User: Here is the target, a UPF0098 family protein from Halobacteriales: MRRRELVAALPAVLSAGCTIGGEPERAGENDFSVALPGLEDGLLPERYTCDGTGESPPLRIEGVPDAAESIAVIGEWLRGYTPQTIWLLWGVPATDPLELPAGIPDRERLDSPEGASQGLNGGGTVGYRSPCHETADDQAYRFIAHALPERLDLAPGADRDAFDDAIERDLSAVSSTSLRVRYERFPEERSS

And the starting minibinder: MSPDDAPPEEYAEFLRLRARLARGEVIDDPAQRKLLRYFLIYGYADPEFQADYYRAEAERARR

Co-folded model of the target and the binder:
């Protein structure tokens, strides 16, 4: 009986042969992930909202594909016909893990992360626009990390449309992961 | 944005537009194209939607 030969032949017949010895890392399918240190119950800490200092949150990105040379980050308020942009960051040198610090300054060109750029948020300013919805309710926000084989060809200070054009041009080479967070404002206001 | 995260009306519109693409239609309306493109890049893009989207866009560009 040649049962082992049949099993071995099936894996070898798959010919993407490299897949048996180990799968290449793929964003969104394996361990590529983005986390926000200090997140509890999915709630965005006040420090990163207009109820606090309003600085950008730290992000920890892990499982970065070996082929990636740069990371791009988008922050979004999940509201409206399409989500509104709260943050555009790109050209971050890819490392694994990647730890982005809190409080990235509101500049088009950054010294740290080295060589990174930022674009216009939905408020028309450069950098992180802290969540600040005006209703006494629970709102959803999202951070997306893209891993790219090379830096986006995109001028510092670009708007969301230009950013989306750049991502789409390389879409088949982009790996992505995301993190959804909640932000709740004015929980006591409804009782007065 | 994943299908579960989208506002219900935007996601329903996306599904209608996706069905039209699957039937071989070309979508010309700029707002509808923007919604499709958003889901292509950030929402959820299975291989069939991606293929239909780019096929339709190539056909639109030739007209």
């Amino acid at each position: 009986m040649r049962r082992r030969e049949l099993v071995a032949a099936l894996p070898a017949v798959l010919s993407a042969g490299c897949t048996i010895g180990g799968e290449p890392e793929r964003a969104g399918e394996n361990d590529f992930s983005v986390a926000l240190p200090g997140l509890e119950d999915g709630l965005l800490p006040e420090r990163y909202t207009c109820d606090g200092t309003g600085e950008s949150p730290p992000l920890r990105i892990e499982g970065v594909p070996d082929a990636a040379e740069s990371i791009a980050v988008i922050g979004e308020w999940l509201r409206g016909y399409t989500p509104q942009t709260i943050w555009l960051l790109w050209g971050v040198p890819a490392t694994d893990p990647l730890e982005l610090p809190a409080g990235i300054p509101d500049r088009e060109r950054l010294d740290s992360p080295e060589g990174a750029s930022q674009g216009l948020n939905g408020g028309g300013t450069v950098g992180y626009r802290s969540p600040c919805h005006e209703t006494a309710d629970d709102q959803a926000y999202r951070f997306i990390a893209h891993a790219l084989p090379e830096r986006l060809d995109l001028a510092p200070g670009a708007d969301r449309d230009a950013f989306d054009d750049a991502i789409e041009r390389d879409l088949s080479a982009v790996s992505s992961t995301s993190l959804r967070v909640r932000y709740e404002r004015f929980p006591e206001e409804r009782s007065s | 944005m994943s299908p579960d995260d989208a506002p219900p009306e935007e996601y329903a519109e996306f599904l209608r537009l996706r069905a039209r693409l699957a039937r071989g239609e070309v979508i010309d309306d700029p707002a509808q194209r923007k919604l499709l493109r958003y889901f292509l890049i950030y929402g959820y893009a299975d291989p069939e939607f991606q293929a239909d989207y780019y096929r339709a866009e190539a056909e639109r560009a030739r007209r």

How does it sit?

Expert: All structures and binding outcomes here come from computation, not measurement. The binder's second helix supplies most of the interface. Its Tyr42 lies against target Ile74, Ile144 and His146, while Tyr38 hydrogen-bonds to target Glu76 and Arg142. Binder Arg37, Leu40, Ile41 and Tyr54 meet an acidic target helix bearing Asp164, Asp165 and Glu168. Binder Glu10 and Leu35 touch Tyr81 in a target loop.

User: Is the predicted effect of Glu10→Met on affinity positive, negative, or null?

Expert: Positive. In the first helix, glutamate touches only target Tyr81, whereas methionine also reaches Thr82 and Pro83. A flexible, nonpolar chain probably suits this loop better. This becomes the best design so far.

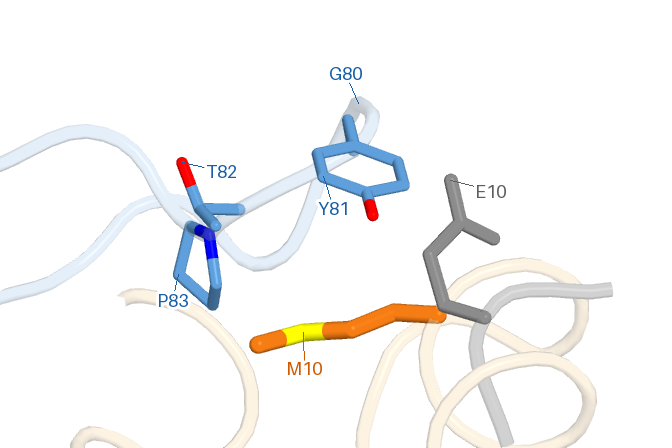
Glu10→Met beside target Tyr81, Thr82 and Pro83, with the old side chain gray, the new orange and the target blue. Each close-up shows one of several predicted models, with close polar atoms joined by dashes; the description keeps to bonds found in a majority of the models.

User: How does predicted binding shift, if at all, with Ile41→Glu?

Expert: Sharply downward, with no reliable placement. Isoleucine rests against target Asp164, Ile167 and Glu168, so glutamate probably brings repulsion while removing nonpolar contact.

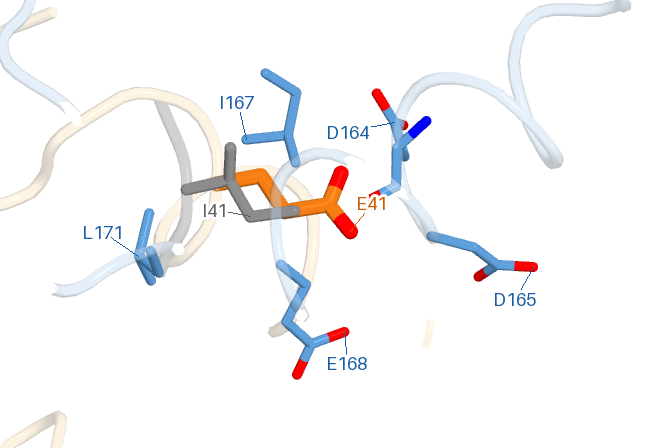
Ile41→Glu overlaid on the earlier pose, near target Asp164, Ile167 and Glu168.

User: Assess whether Met10→Glu/Leu35→Phe damages binding.

Expert: It does; predicted binding suffers. Phenylalanine touches target Tyr81 as leucine does, but position 10 gives up Thr82 and Pro83. The reversal alone could explain this.

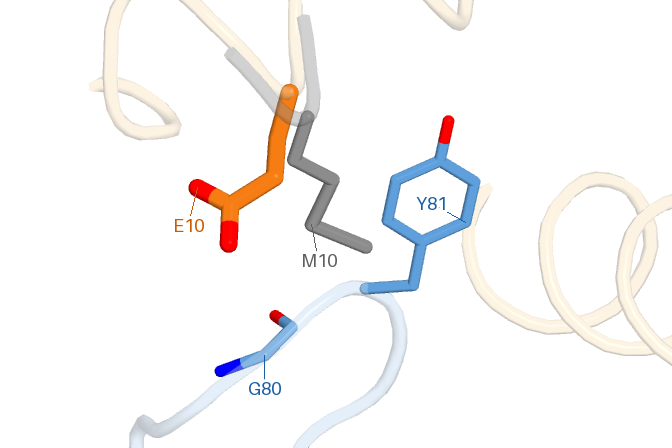
Met10→Glu near target Tyr81, with the old binder overlaid on the new pose.

User: Tell me what Glu13→Tyr/Ile41→Arg does to affinity.

Expert: Lowers it greatly, in the prediction, leaving the binder's position uncertain. Glu13 normally touches target Tyr81. Arginine might seem suited to the acidic helix, but position 41 may need a compact nonpolar group; the pairing prevents assigning blame.

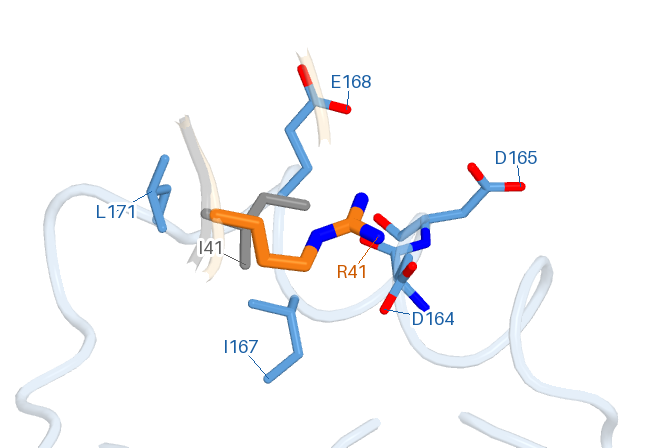
Ile41→Arg overlaid on the earlier pose, near target Asp164, Ile167 and Glu168.

User: Briefly: Leu35→Trp/Tyr42→Glu and binding?

Expert: Severely impaired, as modelled, and no dependable complex emerges. Glutamate replaces a ring that covers target Ile74 and Ile144 and hydrogen-bonds to Asp164. Tryptophan may also crowd Tyr81.

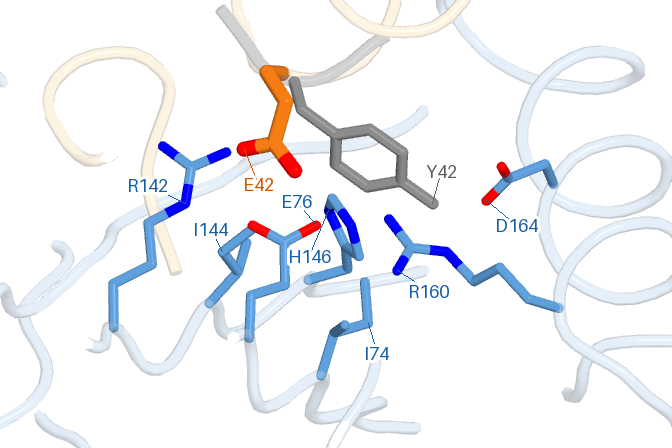
Tyr42→Glu overlaid on the earlier pose, near target Ile74, Ile144 and Asp164.

User: Is the expected effect of Tyr42→Ser/Tyr54→Arg positive, negative, or null?

Expert: Negative. Serine only grazes target Ile144 and His146, and arginine in the third helix loses tyrosine's hydrogen bond to Glu168. Binder Tyr53 takes over that bond in a shifted pose, apparently without making up the loss.

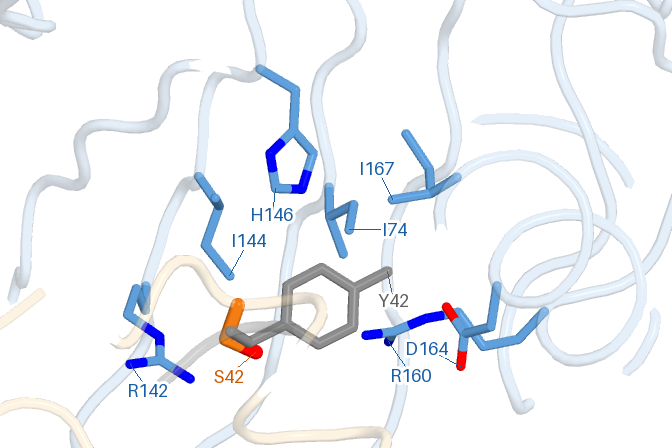
Tyr42→Ser near target Ile74, Ile144 and His146.

User: Which way does binding move with Lys34→Arg/Tyr54→Ile?

Expert: Downward, by prediction. Position 34 loses its salt bridge to target Asp161, and isoleucine makes no lasting contact. Binder Arg37 and Tyr53 pick up Asp161 and Glu168 respectively, which seems insufficient.

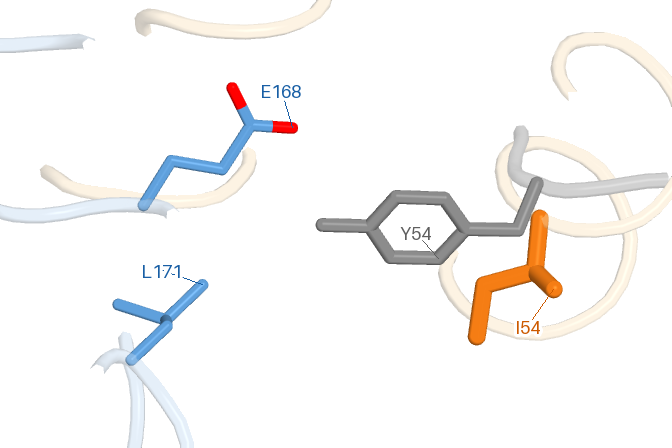
Tyr54→Ile near target Glu168 and Leu171.

User: Does Glu13→Trp damage binding?

Expert: It doesn't; predicted binding is about the same. Tryptophan also lies against target Tyr81, but binder Leu35 loses that contact, perhaps offsetting any gain. Glu13 stays.

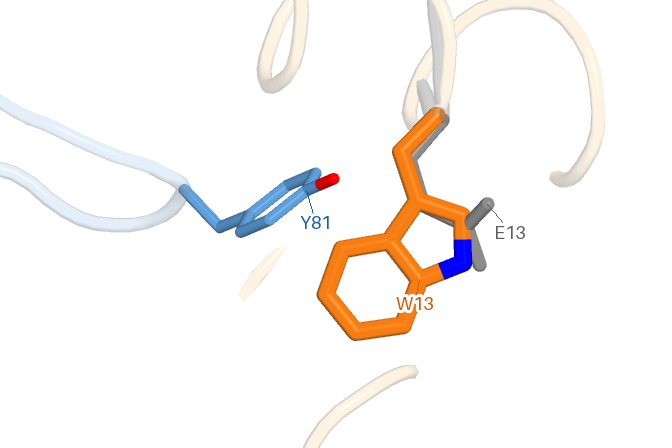
Glu13→Trp beside target Tyr81, with the old binder overlaid on the new pose.

User: What does Met10→Leu/Tyr38→Asp do to affinity?

Expert: Lowers it drastically in the model, with no trustworthy arrangement. Tyr38 hydrogen-bonds to target Glu76 and Arg142; aspartate is probably too short and may repel Glu76. Leucine's part is unresolved.

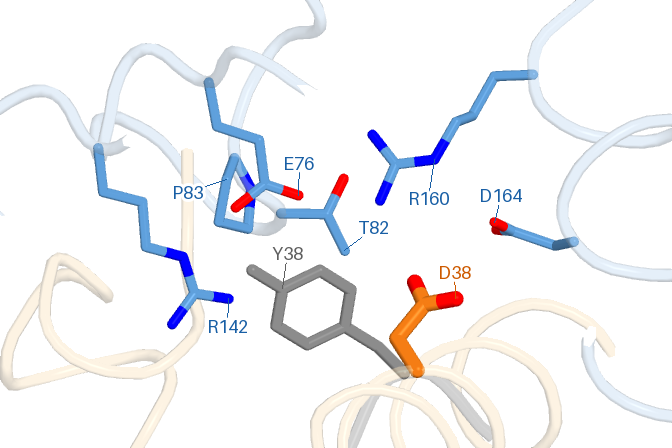
Tyr38→Asp overlaid on the earlier pose, near target Glu76, Pro83 and Arg142.

User: Briefly: Leu40→Arg/Tyr42→Gln?

Expert: Predicted to impair binding. Arginine keeps leucine's contacts and adds a salt bridge to target Glu168, but binder Tyr54 loses its bond there. Glutamine merely brushes the surface Tyr42 covers.

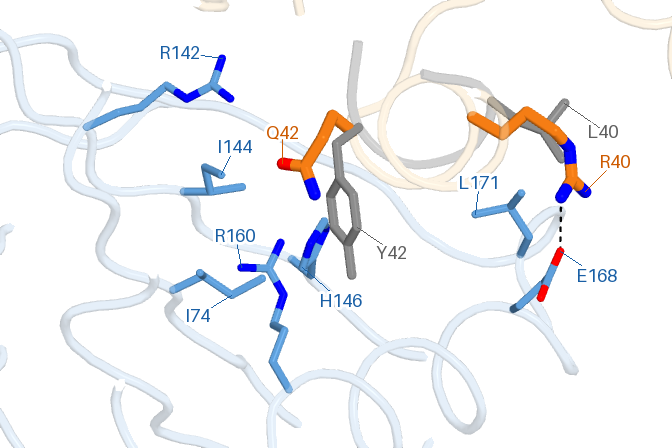
Leu40→Arg/Tyr42→Gln near target Glu168, Ile144 and His146, with the old binder overlaid on the new pose.

User: Is Met10→Thr/Tyr38→Phe positive, negative, or null for affinity?

Expert: Strongly negative, as computed. Threonine trades methionine's packing for a hydrogen bond to target Tyr81's backbone. Phenylalanine still touches Pro83 but lacks the hydroxyl that bonds to Glu76 and Arg142. Either loss could contribute.

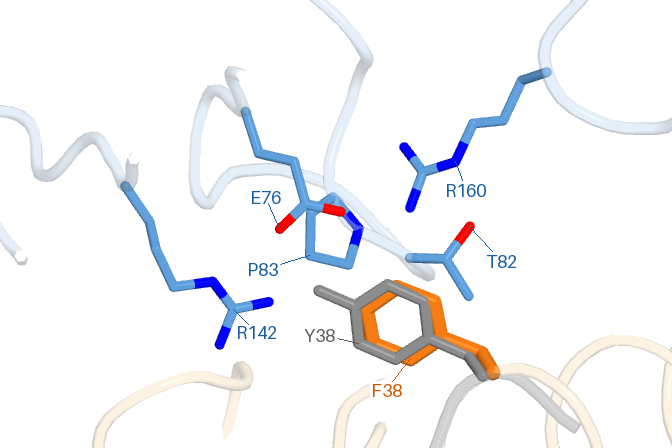
Tyr38→Phe near target Glu76, Pro83 and Arg142.

User: How does binding shift, if at all, with Tyr54→Asn?

Expert: It is predicted to shift downward. The hydrogen bond to target Glu168 disappears, probably because asparagine cannot reach. This lone mutation shows that Tyr54 itself contributes.

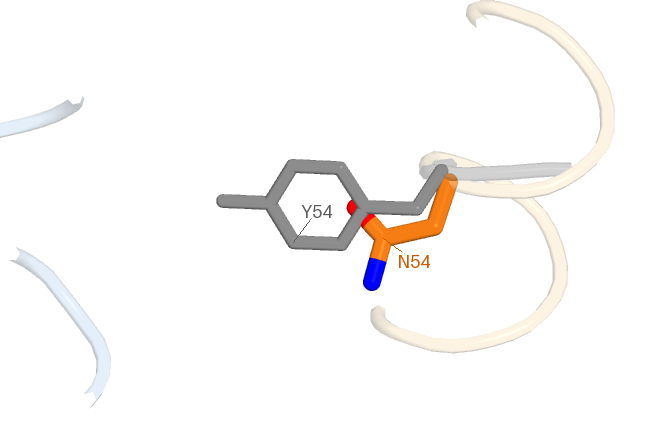
Tyr54→Asn, with the old binder overlaid on the new pose and no target residue close enough to draw.

User: Assess whether Met10→Trp/Tyr42→Trp damages binding.

Expert: It does; expected binding suffers badly, and placement becomes unreliable. Tryptophan could be too bulky at either the target's Tyr81 loop or its Ile144 patch, and it lacks the hydroxyl Tyr42 offers Asp164.

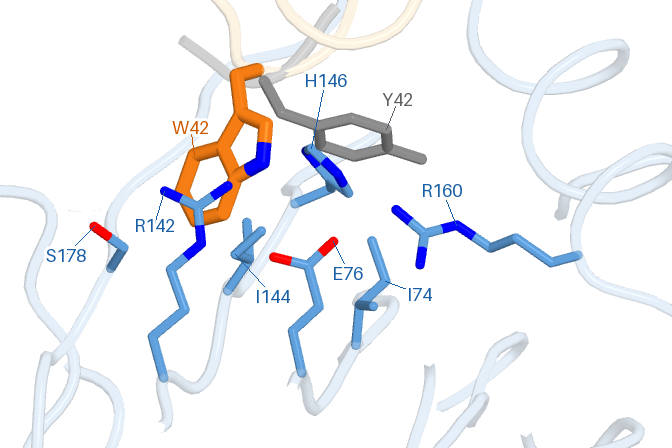
Tyr42→Trp overlaid on the earlier pose, near target Ile74, Ile144 and His146.

User: Tell me what Ala31→Tyr/Gly43→Leu does to affinity.

Expert: Raises it, according to the prediction. In the second helix, tyrosine presses against target Tyr81, which alanine hardly reaches. Binder Glu13 gains a hydrogen bond to that ring's residue, while Met10 lets go of it. Position 43 makes no lasting contact before or after, though leucine might steady the helix. Both mutations carry forward.

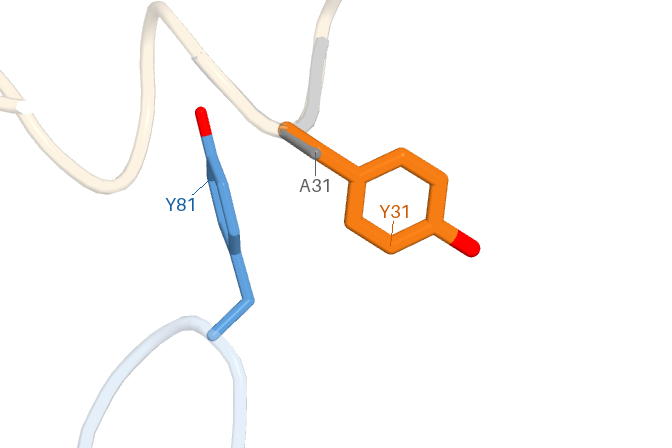
Ala31→Tyr beside target Tyr81, with the old binder overlaid on the new pose.

User: Briefly: Tyr31→Leu/Arg37→Lys and binding?

Expert: Predicted to improve it. Leucine still meets target Tyr81, and lysine keeps the salt bridges to Asp165 and Glu168 while packing less. The pose shifts, but the contacts don't explain the gain. This variant is now the best design so far.

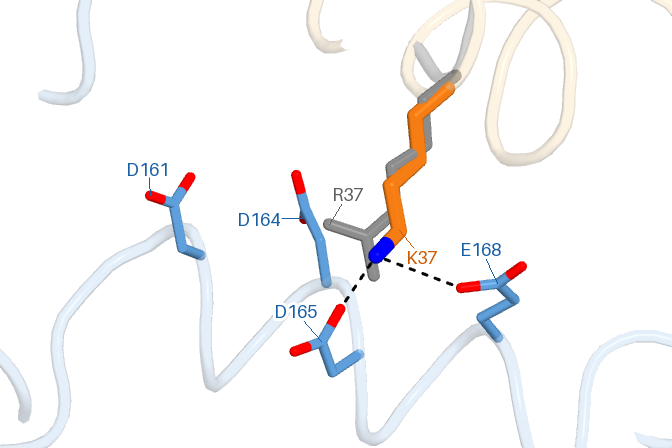
Arg37→Lys near target Asp165 and Glu168.

User: Is the modelled effect of Ala19→Glu/Leu35→Val positive, negative, or null?

Expert: Strongly negative. Valine retains target Tyr81 but loses Thr82, and the binder moves. Position 19, in the first helix, has no stable target contact either way, so any effect there is presumably indirect.

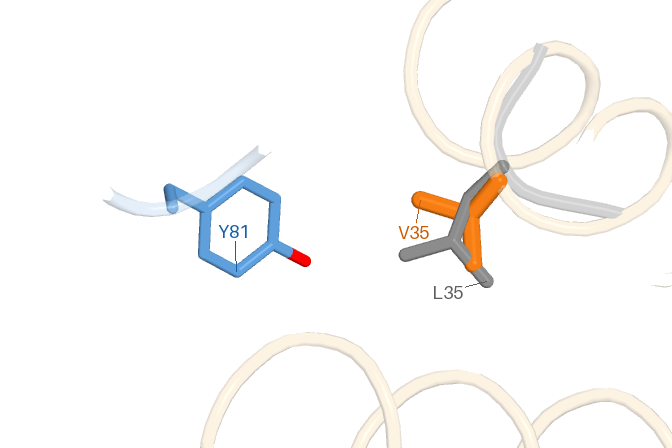
Leu35→Val beside target Tyr81, with the old binder overlaid on the new pose.

User: How does binding shift with Leu35→Val/Arg62→Ala?

Expert: Downward, by prediction. Valine again loses target Thr82, while position 62 has no sustained contact before or after. The shared mutation suggests that leucine's reach matters, though valine is never tested alone.

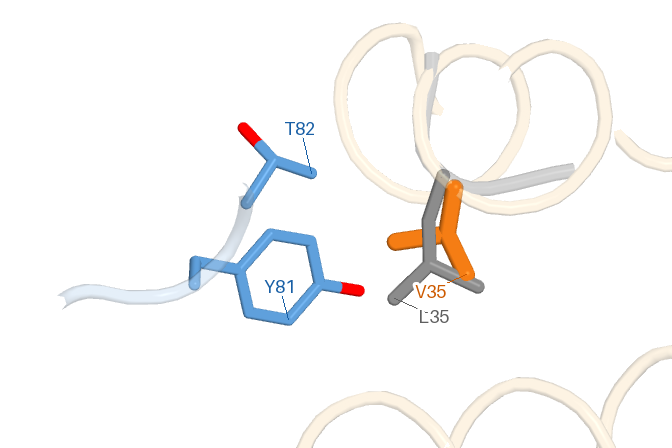
Leu35→Val near target Tyr81 and Thr82.

User: Which design is best overall?

Expert: The one carrying Glu10→Met/Ala31→Leu/Arg37→Lys/Gly43→Leu, predicted to bind far better than the start, with a confidently modelled interface: MSPDDAPPEMYAEFLRLRARLARGEVIDDPLQRKLLKYFLIYLYADPEFQADYYRAEAERARR

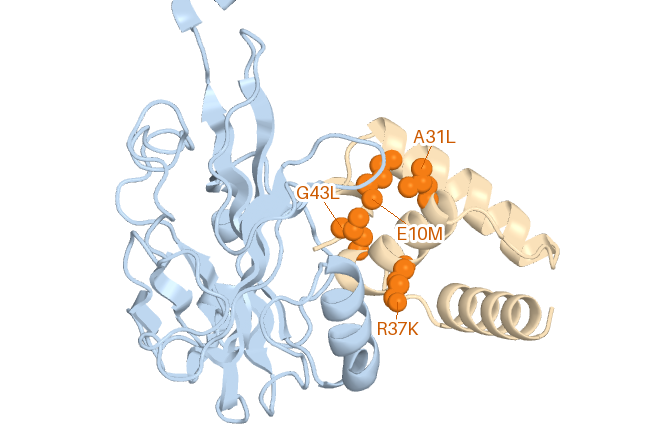
The final complex, with the target pale blue, the binder pale orange and the side chains that differ from the start as orange spheres.

User: What does this target want from a binder?

Expert: The predictions favor tyrosines at binder positions 38, 42 and 54, hydrogen-bonding to target Glu76, Asp164 and Glu168 respectively, with Tyr42 also covering Ile74, Ile144 and His146. Along the acidic helix, they favor nonpolar Ile41 and a positive charge at 37. Around the target's Tyr81–Pro83 loop, they favor medium-sized nonpolar side chains: Met10, Leu31 and Leu35.

They argue against glutamate at 41 and a short side chain at 54. Less certainly, because these mutations come in pairs, they disfavor arginine at 41, replacing Tyr38 or Tyr42, and shortening Leu35.